Q: The target is an EthD domain-containing protein from leotiomyceta.

Target sequence: MTFSILLFNYRKPGVTPAEFRAKCEALIPLIKEITGQHFPLAHTRRYLLRTEGKGETERNPTTPATVPRGSQADFDYDAIAELTFADQAAFGKFIALMQEPDNAKRIAEAEDEVMDKTKSGIVVLGETIVTTKD

Starting nanobody, numbered sequentially along the chain: QVQLQESGGGLVQAGGSLRLSCAASGSIPDFWLLGWYRQAPGKLRELVAAIFQYDFTIYADSVKGRFTISRDNAKNTVYLQMNSLKAEDTAVYYCNAAALRGDSDEVYWGQGTQVTVSS

Structure prediction before any mutation:
């Protein structure tokens, strides 16, 4: 049974959506270098579509999300990442490498440029069920 | 500043039990991760067990069913109960914690405690 988590990521004040996306994508090679064979089976990043305009929230005053239904406040995060591991033990090996002092420092320095860690969230996924057209 | 201090290590016969403790002191934040890692000579440090918020736990396959991680938030202490010890469990055991301090994640490590399992 695979083990998957979702990460909810928020950009720092003053960071643009484009800058956030670029810097977050640059983290992936670093994470691959640090974790080697213990990198997740899949690391998926989904960025909200944000445009220039009058926002409704303090966090996103000039870059509203594109929200066909609902409120801007429901979508103040900038990205959802999904990481999938073969099992909990594989996740544990990944965590161990990310927590090594030199590795943790390198990741934190890169993340601190763009990520608001006070809003970070990680949740464990239960069952993932996929239905395809075919 | 946060300091992590391990205790409870030592020499034990195979099949025996040992309980490790790790006490946090100083300016203690809310830890979202507390864990035990171990490192045998010539090997990389590996996760043994971790406890997250709401008592979600994970274990290395090699210790599952034999080791139990727990915590006492009132004492700012995390424990590792180690049963049915094997020679392969011989290593330096490290306490580890992660917390948000201000607006940055910080990682803390103890100095380690030696566990030696004799035949």
């Amino acid at each position: 049974m695979t083990f998957s988590i979702l990460l909810f990521n928020y950009r720092k004040p003053g960071v643009t959506p484009a800058e956030f996306r670029a810097k977050c994508e640059a983290l992936i090679p670093l994470i691959k270098e640090i974790t080697g064979q213990h990198f997740p089976l899949a690391h998926t990043r989904r960025y909200l579509l944000r445009t220039e305009g009058k926002g409704e929230t303090e966090r996103n005053p000039t870059t509203p999300a594109t929200v066909p239904r609902g409120s801007q406040a429901d979508f103040d995060y900038d990205a959802i990442a999904e990481l999938t591991f073969a099992d909990q033990a594989a996740f544990g090996k990944f965590i161990a490498l990310m927590q090594e002092p030199d590795n943790a420092k390198r990741i934190a320095e890169a993340e601190d440029e763009v990520m608001d860690k006070t809003k970070s969230g990680i949740v464990v996924l239960g069952e993932t069920i996929v239905t395809t057209k075919d | 500043q946060v300091q992590l201090q391990e205790s409870g290590g030592g020499l034990v016969q195979a099949g025996g039990s040992l309980r490790l403790s790790c006490a946090a002191s100083g300016s203690i934040p809310d830890f979202w991760l507390l864990g035990w890692y171990r490192q045998a000579p010539g090997k990389l440090r590996e996760l043994v067990a971790a406890i997250f918020q709401y008592d979600f736990t994970i274990y290395a396959d090699s210790v599952k069913g034999r080791f139990t991680i727990s915590r006492d938030n009132a004492k700012n202490t995390v424990y590792l109960q180690m049963n049915s010890l094997k020679a392969e469990d011989t290593a330096v055991y490290y306490c580890n914690a992660a917390a948000l301090r201000g607006d940055s994640d910080e990682v803390y490590w103890g100095q380690g405690t030696q566990v030696t399992v004799s035949s």

Every structure here, and every gain, loss or lack of change in binding, is a computational estimate rather than a measurement.

The first mutant is F56R, in the binder's CDR2, where the phenylalanine rests against the target's strand residues F3 and V124. What happens?

A: It is predicted to bind far worse, and it cannot be placed on the target with confidence. F3 and V124 offer a nonpolar surface, which probably suits an aromatic ring much better than a charged arginine. The starting design remains the incumbent.

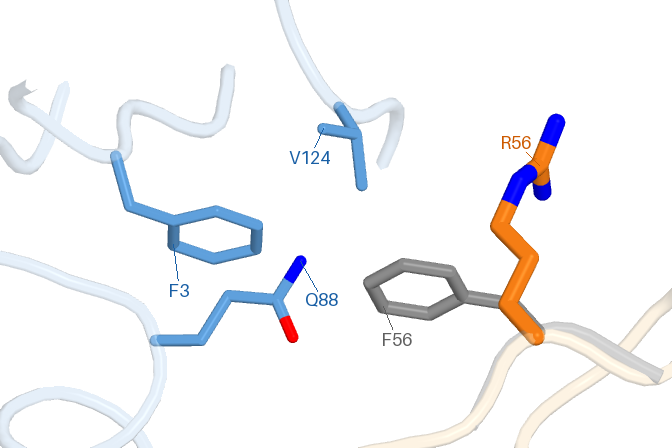
F56R laid onto the earlier design's pose near target F3, Q88 and V124, with the old side chain in gray, the new one in orange and the target's residues in blue. The close-ups each come from a single predicted structure, whose polar contacts are dashed; some don't hold up in repeat predictions, and the text doesn't count them.

Q: What about L100I with D103N, both in the binder's CDR3? L100 lies against target K117 and T118, while D103 only grazes those residues and D112.

A: The pair is predicted to improve binding and becomes the incumbent. I100 keeps the leucine's contacts. N103 hydrogen-bonds to target D112 and the backbone of M115 and K117, and leans on D116, while binder S104 loses its hydrogen bond to D112. An amide can donate hydrogen bonds and avoids repulsion from nearby aspartates, which may explain the gain, but neither change is tested alone.

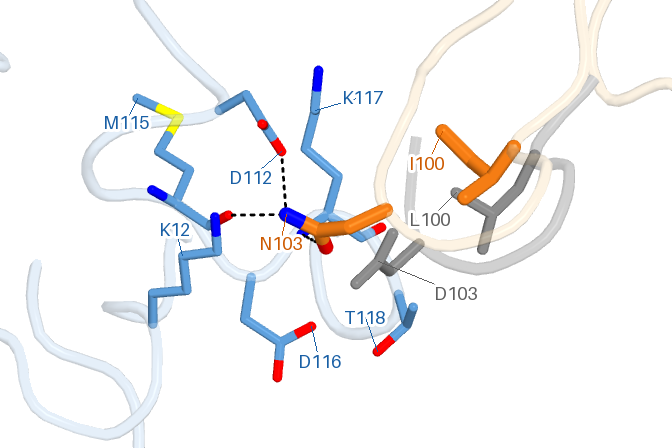
D103N and L100I with target K12, D112, M115, D116, K117 and T118.

Q: In the same binder loop, G102 just brushes target T118. How does G102E fare?

A: Predicted binding is reduced, so the glycine stays. The glutamate finds no lasting partner. Its neighbor N103 now touches target T118 but loses its hydrogen bonds to D112 and the M115 backbone, along with its contact with D116. Glycine may allow a bend in the loop that positions N103.

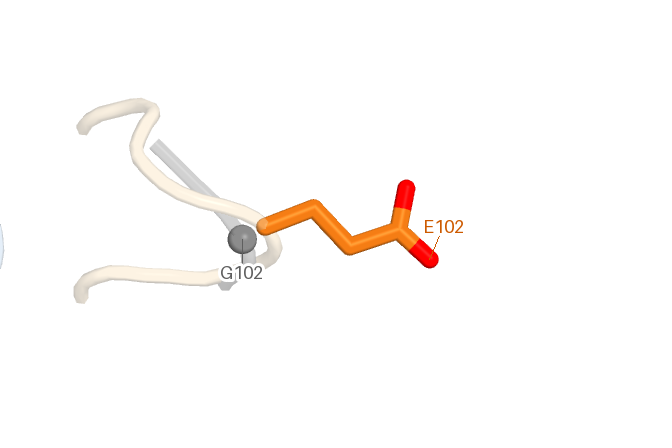
G102E, with no target residue close enough to be drawn.

Q: Binder D105 has only faint contact with target A108 and K117. What does reversing its charge with D105R do?

A: The change is predicted to be neutral and is not kept. The arginine lies against target A108 and forms a salt bridge with E111, but binder N103 loses its hydrogen bond to D112. The gain and the loss may cancel.

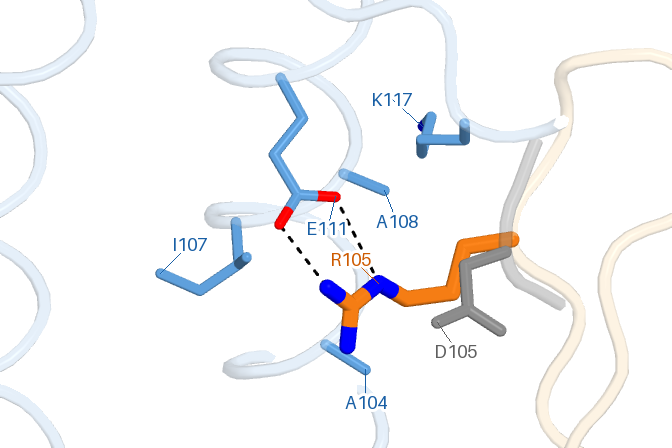
D105R with target A104, I107, A108, E111 and K117.

Q: And S104R? In the incumbent, this binder serine hardly reaches target K117.

A: This mutant is expected to be a stronger binder and takes over as the incumbent. The arginine stretches along target A108, E109 and D112 and forms a salt bridge with D112, although binder N103 slips away from D116. A long, positive side chain seems well matched to this acidic helix face, supplying both packing and an opposite charge.

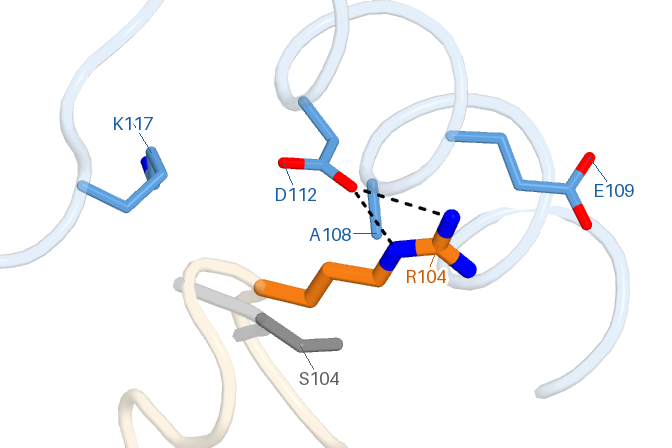
S104R with target A108, E109, D112 and K117.

Q: In the binder's CDR2, T57 skims target Q88. What is the effect of T57A?

A: Predicted binding is essentially unchanged, and the incumbent stands. Alanine is just as marginal a neighbor of Q88, suggesting that the threonine's hydroxyl and methyl groups contribute little.

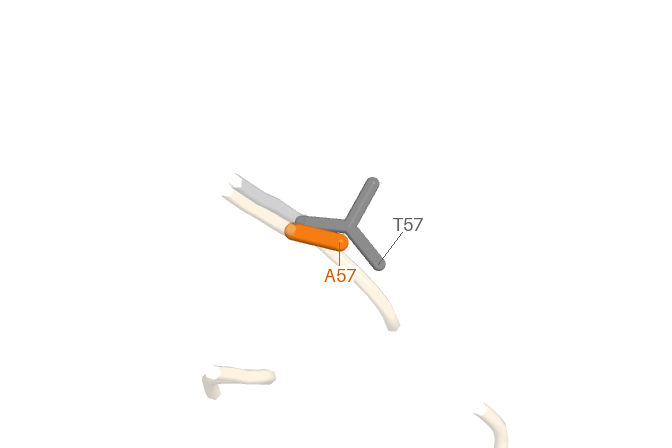
T57A, with no target residue near enough to be shown.

Q: Binder R104 lies along target A108, E109 and D112, with a salt bridge to D112. What follows from R104A?

A: That is predicted to be deleterious, so R104 is retained. Alanine makes no stable contact with the target. This supports the idea that the arginine's side chain is useful, though it does not separate the value of its charge from that of its length.

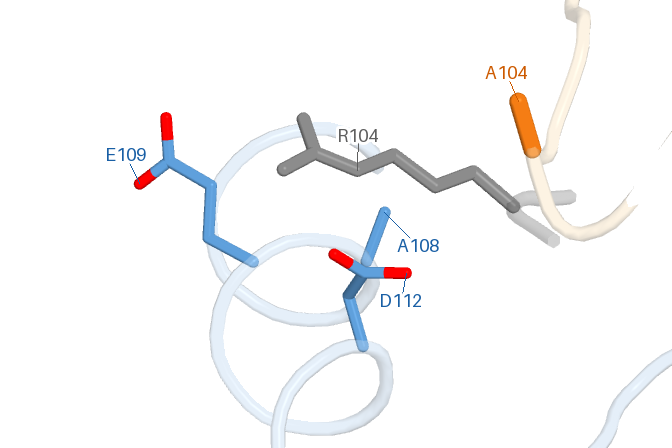
R104A with target A108, E109 and D112.

Q: The next mutant combines I100V and R101E in CDR3. Binder I100 rests on target K117, and R101 has no consistent partner. How does it compare?

A: It is predicted to bind about as well as the incumbent, which stays. V100 still meets K117, and E101 is as unengaged as the arginine was. Binder D105 gains a salt bridge with target K117 but also comes near the like-charged E111. A smaller branched residue at 100 and a reversed charge at 101 appear tolerable, at least together.

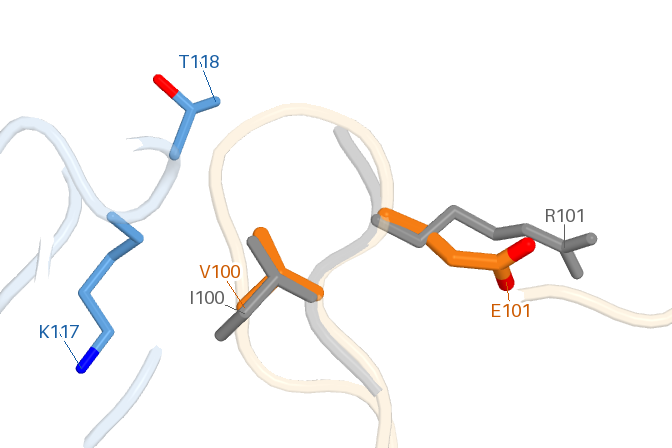
I100V and R101E with target K117 and T118.

Q: Binder F52, in CDR2, sits against the target's helix residue F91. What about F52D?

A: It is predicted to impair binding severely, with no reliable bound arrangement, and is discarded. The likely cause is that a short, charged side chain cannot replace the contact between aromatic rings, and is costly to bury beside F91.

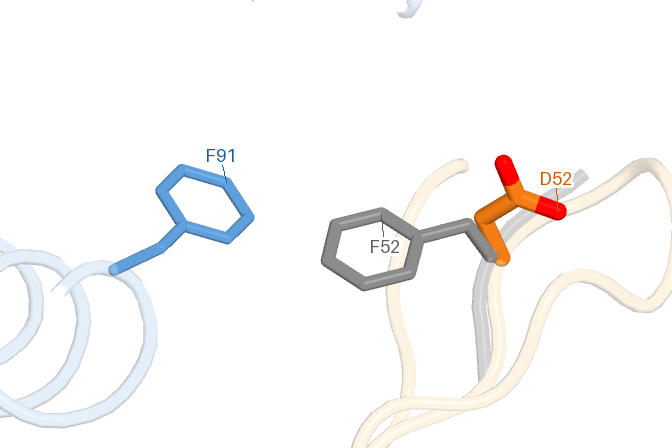
F52D laid onto the earlier design's pose, with target F91.

Q: Suppose binder F52, with its contact to target F91, becomes tyrosine instead. This mutant pairs F52Y with N96R in CDR3, where the asparagine lightly touches target Q99.

A: Predicted binding is greatly reduced, and the incumbent is unchanged. No trustworthy pose emerges, so there are no new contacts to interpret. Tyrosine adds a polar hydroxyl near a nonpolar patch and arginine adds bulk and charge, but this mutant cannot show how much either matters.

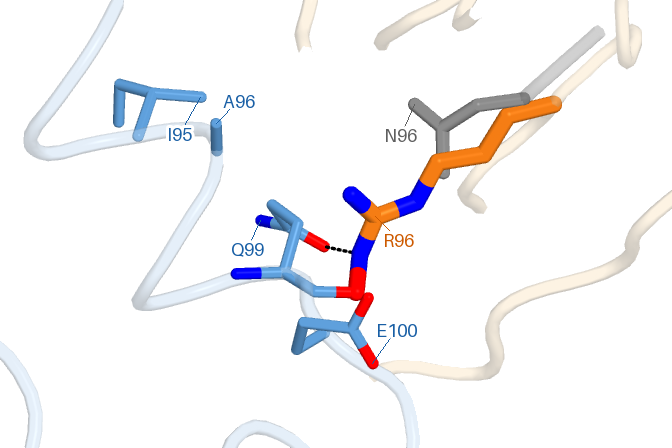
The N96R change of the double mutant, with target I95, A96, Q99 and E100.

Q: Binder I58, also in CDR2, nestles against target Q88 and F91. What does I58A do?

A: The mutant is expected to be a much weaker binder, so I58 stays. Alanine loses F91 and scarcely reaches Q88. The isoleucine's branched, nonpolar bulk probably fills space against this helix that a methyl group leaves empty.

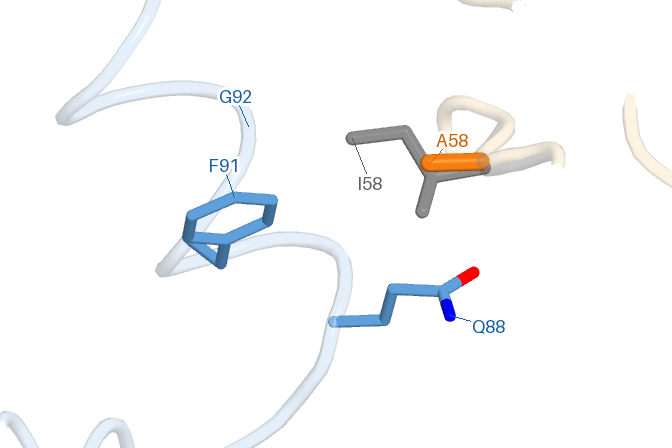
I58A with target Q88, F91 and G92.

Q: In the binder's CDR3, V107 contacts target Q99 and A104. How is V107T received?

A: It is predicted to be neutral and is not adopted. Threonine, similar in shape but more polar, keeps the contact with Q99 and loses the one with target A104. That small nonpolar contact seems dispensable.

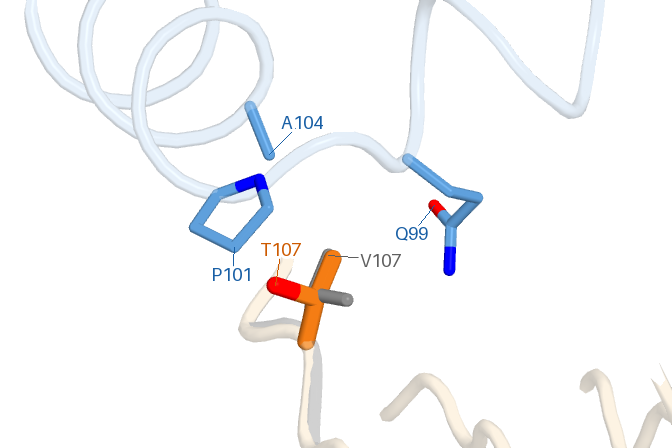
V107T with target Q99, P101 and A104.

Q: And V107P, replacing the same valine beside target Q99 and A104?

A: Predicted binding stays about the same, and valine remains. Proline keeps both contacts. The binder's backbone apparently accepts the ring here, and several compact side chains seem to serve equally well.

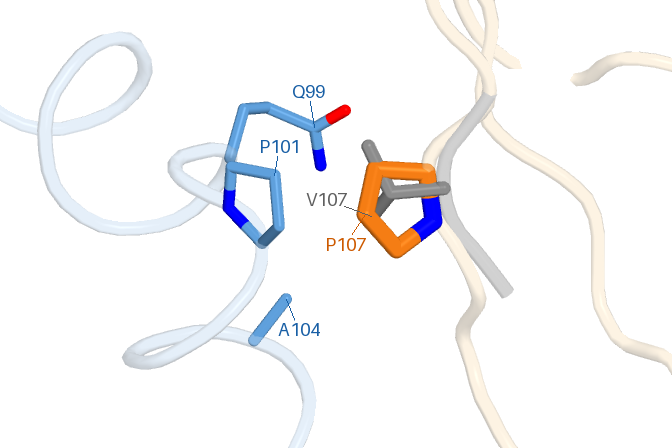
V107P with target Q99, P101 and A104.

Q: Now L33F with R104D. Binder L33, in CDR1, touches target Q99, while R104 runs along A108 and E109 and pairs with D112. What is the outcome?

A: The combination is predicted to be strongly deleterious and is dropped. F33 keeps Q99 and adds target I95, but binder D104 loses the arginine's contacts and sits near the like-charged D112. Binder V107 loses target A104, and binder D105 packs and forms a salt bridge with K117 while approaching the acidic E111. Given the R104A result, the charge reversal is a plausible cause, though the effect of L33F alone is unknown.

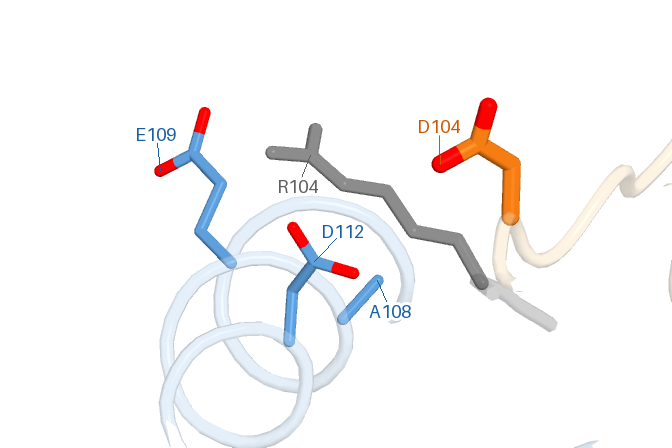
The R104D change of the double mutant, with target A108, E109 and D112.

Q: What if binder T57, with its slight contact to target Q88, loses its side chain altogether in T57G?

A: No real change in binding is predicted, and T57 is kept. Glycine also only grazes Q88. Together with the alanine result, this suggests that the position matters much less than its neighbors F56 and I58.

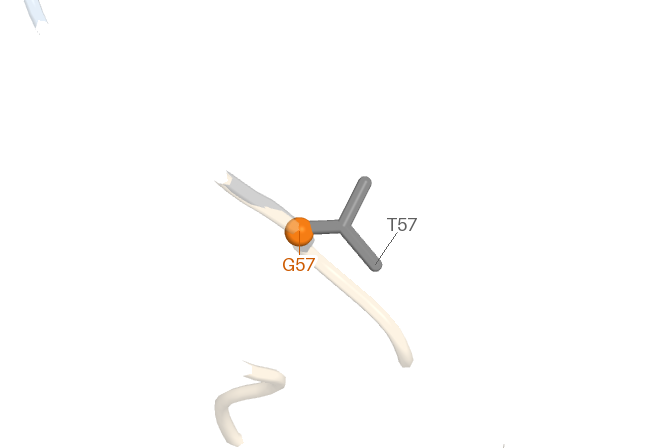
T57G, with no target residue within drawing distance.

Q: Binder D105 is at the fringe of target A108 and K117. What comes of removing its charge with D105N?

A: This is predicted to be neutral, so the incumbent holds. The asparagine makes only glancing contact with target Q99 and A108. Negative, positive and uncharged residues fare alike here, so the position seems to have little charge preference.

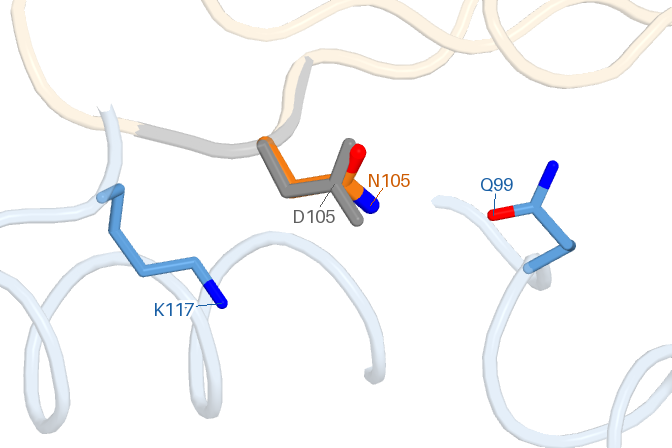
D105N with target Q99 and K117.

Q: How does N96R do on its own, where the binder's asparagine makes light contact with target Q99?

A: It is predicted to bind worse and is not carried forward. The arginine packs against Q99 and hydrogen-bonds to both its side chain and its backbone. However, binder L33 and W109 lose their contacts with Q99, including W109's backbone hydrogen bond, so the arginine appears to displace useful partners. The loss is smaller than with F52Y alongside, suggesting that the tyrosine adds a penalty, at least in that combination.

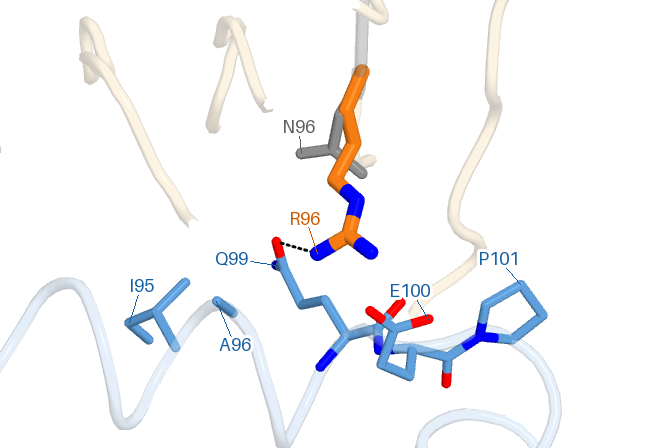
N96R with target I95, A96, Q99, E100 and P101.

Q: Binder A98, in CDR3, also just reaches target Q99. What about A98D?

A: The change is predicted to be beneficial, and this mutant becomes the incumbent. The aspartate packs against Q99 and hydrogen-bonds to it. Elsewhere, binder F52 gains contact with target I95, and binder D105 forms a salt bridge with K117 while lying near the like-charged E111. A short hydrogen-bond acceptor probably suits the glutamine's amide because it fits without evicting binder L33 or W109.

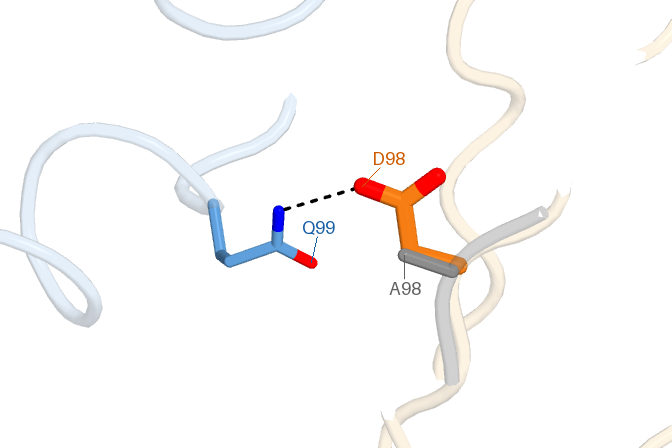
A98D with target Q99.

Q: Which design is best overall?

A: The one carrying A98D, L100I, D103N and S104R. It is predicted to bind far better than the starting nanobody, and its interface is modelled with confidence.

Final sequence: QVQLQESGGGLVQAGGSLRLSCAASGSIPDFWLLGWYRQAPGKLRELVAAIFQYDFTIYADSVKGRFTISRDNAKNTVYLQMNSLKAEDTAVYYCNADAIRGNRDEVYWGQGTQVTVSS

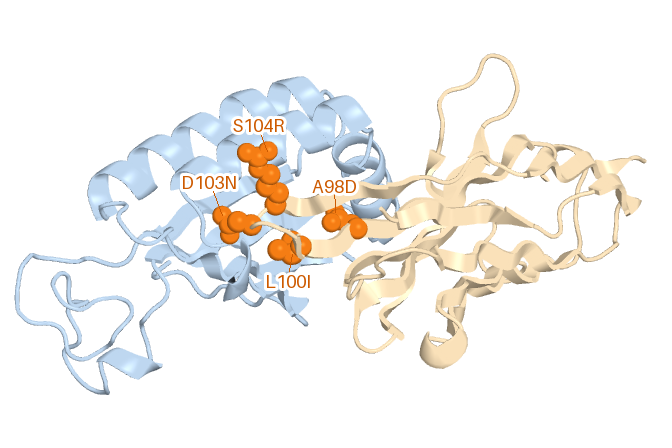
The whole final complex, with the target in pale blue, the binder in pale orange and the side chains that differ from the start as orange spheres.

Q: What does this target want from a binder?

A: The predictions favor large nonpolar side chains in CDR2: F52 against target F91 and I95, F56 against F3 and V124, and I58 against Q88 and F91. Placing a charge at 52 or 56, or trimming 58 to alanine, brings large predicted losses.

Around target Q99, they favor short polar residues, binder N96 and D98, which hydrogen-bond to it while leaving room for L33 and W109. Arginine at binder position 96 is best avoided, despite the bonds it makes.

Near target D112, they favor a long, positive side chain at binder position 104 over a small or probably an acidic one. They also favor glycine over glutamate at 102, and an amide at 103 that can reach D112 and the nearby backbone, though N103 is introduced only together with I100.

Binder positions 57, 105 and 107 tolerate the changes tried, as do 100 and 101 when changed together. The framework contacts of binder Y37 with target A96, R45 with E100 and L47 with G92 are present in both the starting and final models, but their importance is untested. Overall, the predictions favor keeping the nonpolar CDR2 contacts intact and adding polar CDR3 contacts that leave their neighbors in place.